# Substitutions in a nanobody against a universal stress protein

The target is a universal stress protein from Rhodobacterales.

Target sequence: MYSNILVPIALDNEDDRTPQALNIAKTLAADGATITLLHVVEAVPSYAISYISSDILDATRKGIESEMARLAAENGANSVVIEGHAGRSILDYAEEQGNDLIVIASHRPGMQTLLLGSTATHVVRHALCSVHVLR

Starting nanobody: QVQLQESGGGVVGPGGSLRLACAFSGRYPGFIVLAWFRQTPGEERDFVAAIAGVGDVTSYGDFVEGRFTITRDNAKNTVNLQMNFLKPEDTADYYCAAFDLRLLSFSDVYWGQGTQVTVSS

Folding the sequences together gives this model.
């Protein structure tokens, strides 16, 4: 049983495994455990930043935050949105917050492969806590 | 996958108007920044306008000088560029672009096929 569970989610057009990841987290949660949904917004490439104003990026970020908050509220969880490299940011957040379990999807939906996606691979290789990989 | 399809290009005289449209697809349109760029042969693409997926937040390239207006309809999955007071220097291929900011493992720019705008005297 785990006390502080992190669930990174992608909000992908083609991947709707958020319900399954949350079910796993709830199943493995100790009484009174904290479950946190995390979305990492990747940095816009430097060439695109010169075209997309900070106001547009801020508005988009707030929209993502609102959707994450809605999902978290529906599931008795907390929500967090951060910017950075996905794999590194998940690891840094988990270490900083003392998460004892990460529940992460292995690849995009609809693909039948033994290979882990780059984010999941990075998290599995470097996490200091338990990792549950959703296939 | 975001797919983009432009329309509305054509030939117009100086001072004329055109309205470009771009149909896009996506499950979370609110997280996608939509933009218009233009390009003349042999040059890099120039930024024309961008619009956030939520709210009325827009930005424009300096050369627009209030002549163009970008609007968005998420219910119809369309973005439009109303171009007024067109000048010969506005002659270019115009591209719709989408910037998807929500993915854990990548960020992508998706481009349409382009639509030609010609302003001739």
């Amino acid at each position: 049983m785990y006390s502080n569970i992190l669930v990174p989610i992608a909000l992908d057009n083609e991947d709707d495994r958020t319900p399954q990841a949350l079910n796993i987290a709830k199943t493995l949660a100790a009484d009174g455990a904290t479950i946190t949904l995390l979305h990492v917004v990747e940095a816009v490439p430097s060439y695109a930043i010169s075209y997309i104003s900070s106001d547009i990026l801020d508005a988009t970020r707030k929209g993502i935050e609102s959707e994450m908050a809605r999902l978290a509220a529906e599931n008795g969880a907390n929500s967090v949105v951060i910017e950075g490299h996905a794999g590194r940011s998940i690891l840094d957040y988990a270490e900083e917050q003392g998460n004892d379990l990460i529940v992460i999807a292995s690849h995009r939906p609809g693909m039948q492969t033994l290979l882990l996606g780059s984010t999941a691979t990075h998290v599995v290789r470097h996490a200091l806590c338990s990792v549950h990989v959703l296939r | 996958q975001v797919q983009l399809q432009e329309s509305g290009g054509g030939v117009v005289g100086p001072g004329g108007s055109l309205r470009l449209a771009c149909a896009f697809s996506g499950r979370y349109p609110g997280f996608i920044v939509l933009a218009w760029f233009r390009q003349t042969p042999g040059e890099e693409r120039d930024f024309v306008a961008a619009i956030a997926g939520v709210g009325d937040v827009t930005s424009y390239g300096d050369f627009v000088e209030g002549r163009f207006t970008i609007t968005r309809d998420n219910a119809k999955n369309t973005v439009n560029l109303q171009m007024n007071f067109l000048k010969p220097e506005d002659t270019a291929d115009y591209y719709c672009a989408a910037f998807d900011l929500r993915l854990l493992s990548f960020s992508d720019v998706y481009w349409g096929q382009g639509t030609q705008v010609t302003v001739s005297s």

Every structure and every change in binding described here comes from prediction, not measurement.

## Y28S, S59I, L104W and S107W

Problem: With the starting nanobody as the template, what do Y28S, S59I, L104W and S107W do?

Solution: The mutant is a poorer predicted binder. The template's Y28, in CDR1, rests on target L11, while the other three positions make little or no contact. Serine may sacrifice that packing, but the mutant cannot be placed reliably.

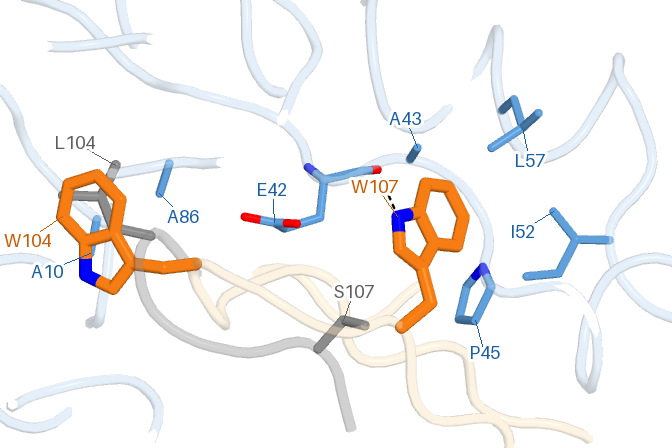
L104W and S107W near target E42, P45 and I52, with old side chains gray, new ones orange and target residues blue. Only one of the repeated predictions is pictured each time, with dashes for its possible hydrogen bonds; some don't hold up in repeat predictions, and the text doesn't count them.

## I51F, V57I, S105R and V109W

Problem: How do the larger side chains of I51F, V57I, S105R and V109W fare?

Solution: They make a poorer predicted binder. Of the original residues, only V57 in CDR2 sits firmly on the target, against helix residues D55, I56 and A59. The mutant's pose is too uncertain to reveal a cause.

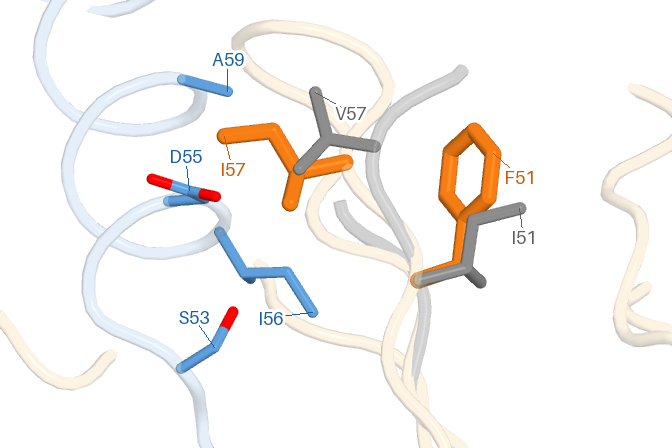
V57I and I51F laid onto the template's pose, beside target D55, I56 and A59.

## R102G and D108Y

Problem: What happens when R102G and D108Y remove two charges from CDR3?

Solution: The result is a better predicted binder and becomes the template. R102 hydrogen-bonds to target N13 and the L11 backbone, whereas glycine only grazes the target. The binder's Y108 finds no steady partner, though its neighbour V109 now meets target Y47. Glycine may let the loop settle differently, but neither substitution is tested alone.

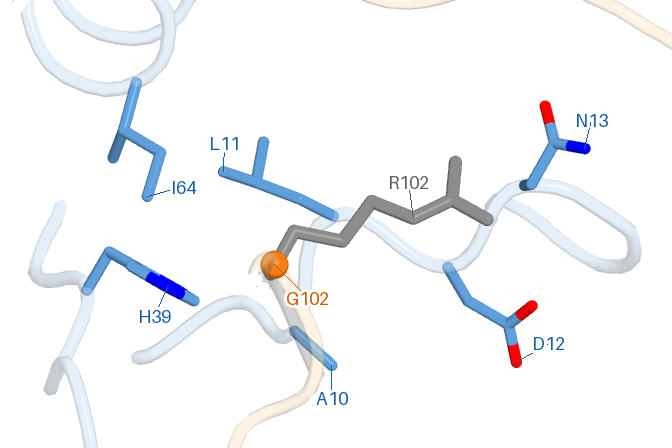
R102G beside target L11, N13 and H39.

## P29E and V57M

Problem: What follows from P29E in CDR1 and V57M in CDR2?

Solution: This pair gives a poorer predicted binder. Glutamate loses proline's light touch on target N13, and methionine keeps target D55 and I56 but loses A59. Compact valine may fit that helix better.

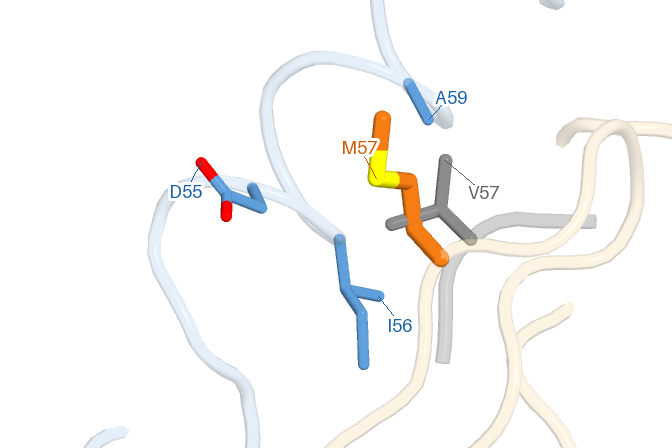
V57M against target D55, I56 and A59.

## R27W and S59D

Problem: How does the template respond to R27W and S59D?

Solution: The mutant is a poorer predicted binder. R27 contacts target N13, while tryptophan lies against target D12, R108 and Q112, and the new aspartate meets target I56. The pose shifts, and the binder's F47 and V109 lose target Y51 and Y47, respectively, which may outweigh the gains.

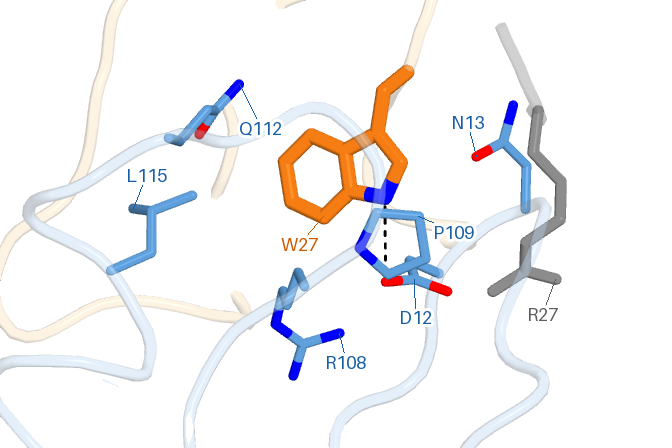
R27W near target D12, R108 and Q112, with the template laid onto the new pose.

## L104G and V109F

Problem: What comes of shrinking one CDR3 residue and enlarging another, with L104G and V109F?

Solution: Predicted binding is about the same, and the template stays. Glycine gives up leucine's packing against target I9, A10 and V40, while phenylalanine keeps target Y47 and adds I52. The hydrophobic loss and gain may cancel.

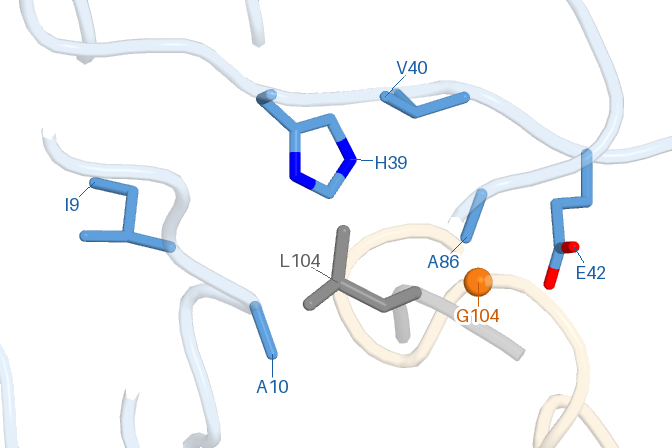
L104G beside target I9, A10 and V40.

## F31L, I32M, L104S and F106R

Problem: What do F31L and I32M in CDR1 do alongside L104S and F106R in CDR3?

Solution: Together they make a better predicted binder, and all four carry forward. L31 keeps target L11 and I64 while trading E67 for G63, and M32 settles against target N13. S104 sheds leucine's packing, and R106 has no stable contact. Elsewhere, the binder's V2 reaches target N13 and its R27 forms a salt bridge with target D16. A closer fit to this polar loop may explain the gain.

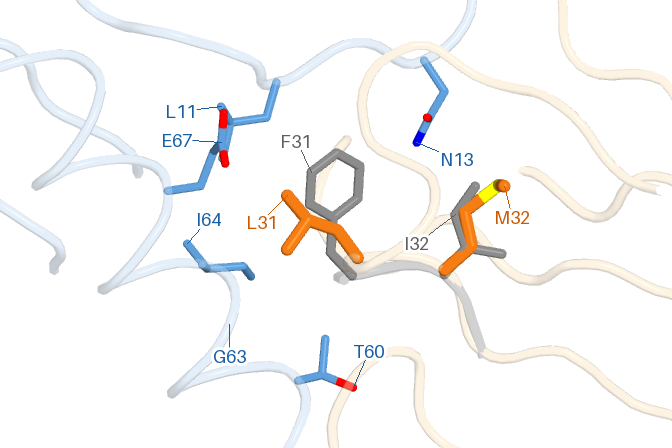
F31L and I32M among target L11, N13, G63 and I64.

## Y28M and S59Y

Problem: What if Y28M removes one tyrosine while S59Y adds another?

Solution: This is a far poorer predicted binder. In the template, Y28 lies against target L11, D12, D16 and E67 and hydrogen-bonds to D16, while S59 bonds to the backbone of target Y51. Both substitutions could disrupt these interactions, though the mutant has no dependable pose to show it.

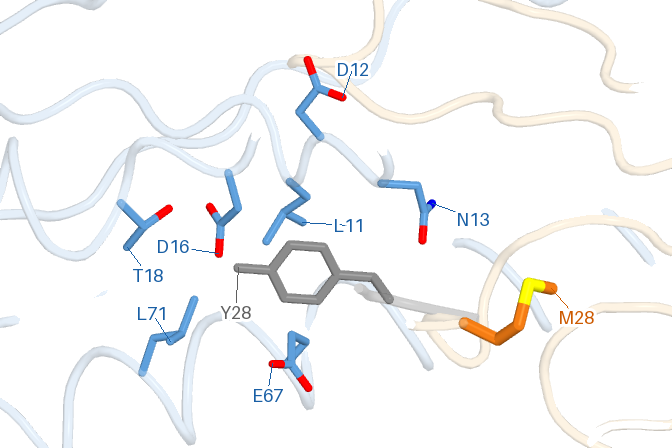
Y28M laid onto the template's pose, near target L11, D16 and E67.

## G26T and Y28K

Problem: How does CDR1 take G26T and Y28K?

Solution: A poorer predicted binder results. Threonine gains a hydrogen bond to target N13, but lysine retains only tyrosine's backbone bond to that residue. The binder's R27 also loses its salt bridge to target D16. Positive charge seems not to replace the ring, despite the acidic surroundings.

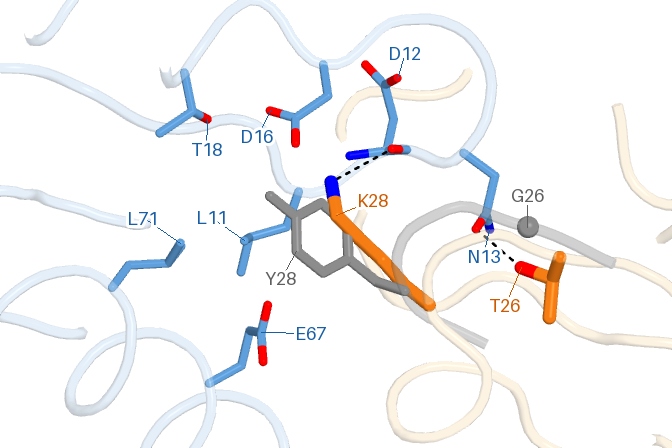
Y28K and G26T near target N13, D16 and E67.

## G26Y and L103K

Problem: What is the effect of G26Y with L103K?

Solution: The mutant is a poorer predicted binder. Tyrosine, like glycine, only brushes target N13. Lysine exchanges leucine's packing against target D12 and backbone bond to target R108 for salt bridges with D12 and E14. These may not repay the cost of stripping water from the charges.

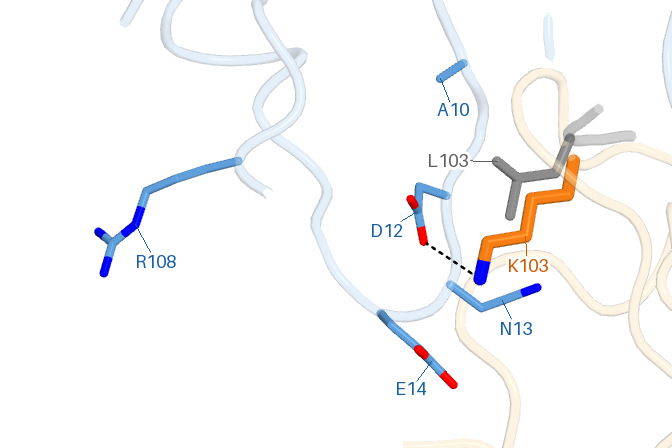
L103K beside target D12, E14 and R108.

## Y28M and F99W

Problem: How does Y28M fare when paired with F99W?

Solution: It yields a poorer predicted binder. Methionine keeps target L11 and the backbone bond to N13 but loses D12, D16 and E67. Tryptophan keeps target I52 and adds A48. The drop is smaller than with Y28M and S59Y, suggesting that S59Y carries its own cost or that F99W partly compensates.

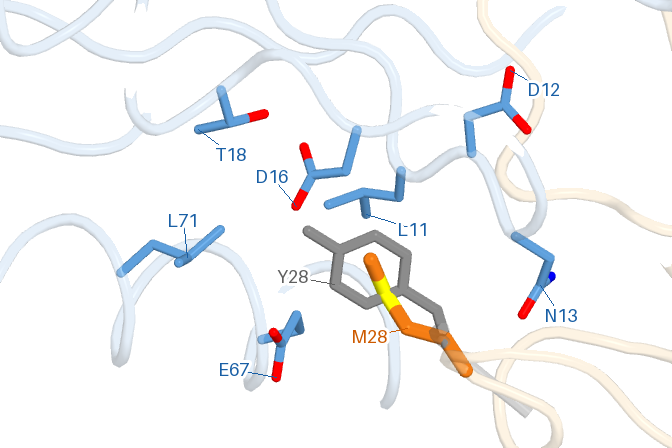
Y28M among target L11, D12, D16 and E67.

## P29S and S107A

Problem: What do two small substitutions, P29S and S107A, bring?

Solution: They produce a better predicted binder, which becomes the template. Proline only skims target N13, whereas serine makes a backbone hydrogen bond to it. Binder position 107 still has no steady contact. The binder's L103 gains a backbone pairing with target L11 and its L101 reaches target I49, although its L31 loses target L11 and I64. Removing proline frees a backbone amide, a plausible benefit, but S107A may also contribute.

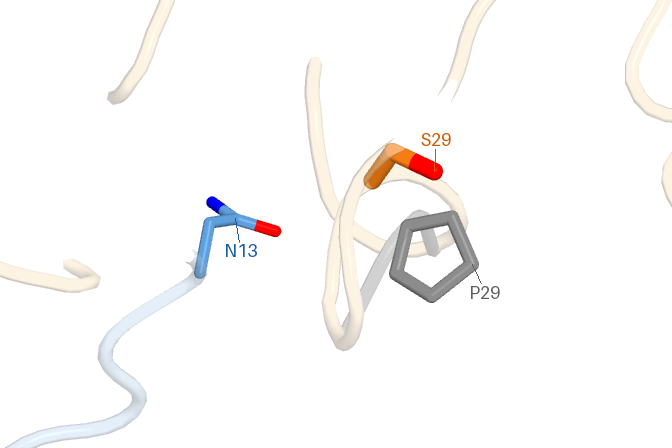
P29S beside target N13.

## Y28R, V54F, L101Y and Y108V

Problem: What happens when Y28R, V54F, L101Y and Y108V alter all three CDRs?

Solution: The mutant is a far poorer predicted binder. Arginine loses Y28's network, and valine loses the hold that Y108 by now has on target V44, P45 and A48. With the pose shifted, residue 101 leaves target V44, I49 and I52 for V41, L57 and T60. Phenylalanine adds target I64, apparently too little to compensate.

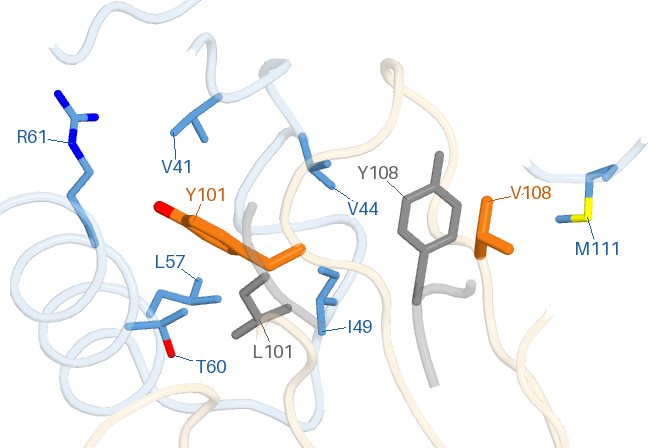
L101Y and Y108V with target V41, V44, I49, L57 and T60.

## Y28W and D100F

Problem: How do two aromatic substitutions, Y28W and D100F, perform?

Solution: They give a poorer predicted binder. Tryptophan still covers target L11, D12 and E67 but misses D16. Phenylalanine, replacing a barely engaged aspartate, presses on target N13, and the binder's S29 and L103 lose their backbone bonds to that loop. Aromatic bulk seems no substitute for these polar contacts.

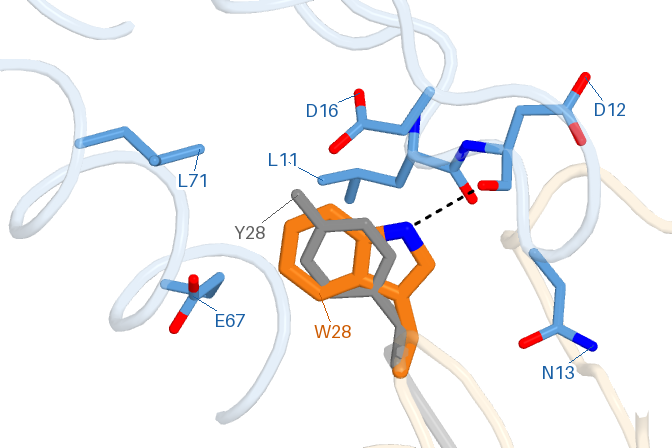
Y28W among target L11, D12, D16 and E67.

## R27K, Y28K, A52S and Y110H

Problem: Where do R27K, Y28K, A52S and Y110H lead?

Solution: They lead to a far poorer predicted binder. K27 lacks arginine's salt bridge to target D16. K28 also loses D16, pairing with target E67 but approaching the like charge of target R70. S52 keeps target I56, and H110 loses a faint contact with target E14. Releasing D16 at both positions may be the main cost.

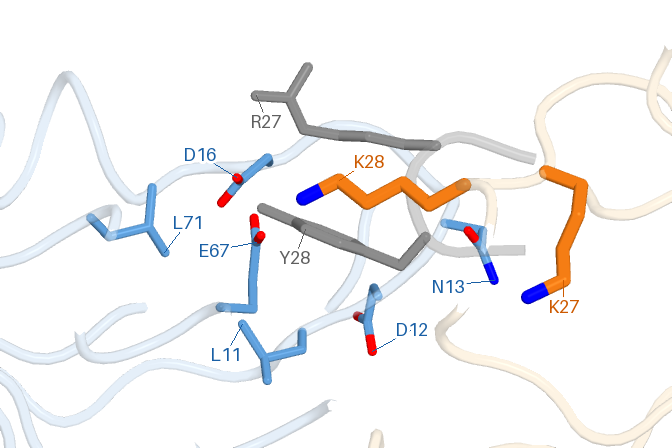
Y28K and R27K near target N13, D16 and E67.

## The final design

The best design is a far better predicted binder than the start and has a confidently modelled interface. It carries P29S, F31L, I32M, R102G, L104S, F106R, S107A and D108Y.

Final sequence: QVQLQESGGGVVGPGGSLRLACAFSGRYSGLMVLAWFRQTPGEERDFVAAIAGVGDVTSYGDFVEGRFTITRDNAKNTVNLQMNFLKPEDTADYYCAAFDLGLSSRAYVYWGQGTQVTVSS

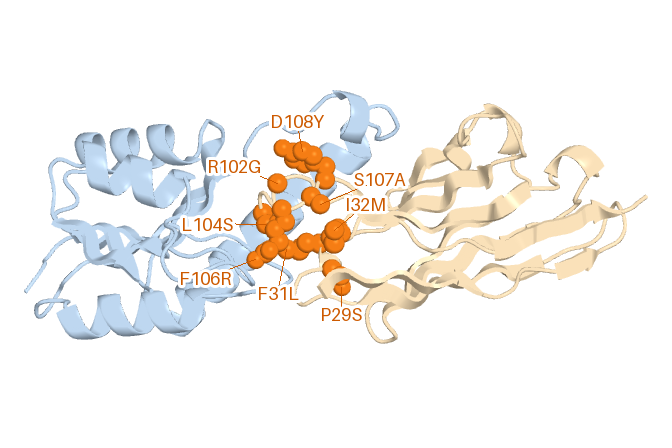
The final complex, with the target pale blue, the binder pale orange and side chains that differ from the start as orange spheres.

## What this target wants

Along the target's L11–D16 loop, the predictions favor arginine at binder position 27 for a salt bridge, and tyrosine at 28 for ring packing plus a hydrogen bond. Every mutant replacing Y28 fares worse, although each also carries other substitutions. Backbone bonds from the binder's S29 and L103 secure this loop, and its G102 bonds to target H39. In the final model, the binder's R106 pairs with target D12 and E14.

Across target V44–A59, the predictions favor hydrophobic packing. The binder's F37 and F47 meet target Y51, its compact V33, A52 and V57 surround target I56, and its F99, L101 and Y108 cover the patch around target V44, A48 and I52.

The predictions argue against giving up target D16, shrinking the binder's Y108, or trading packing at binder positions 28 and 103 for positive charge.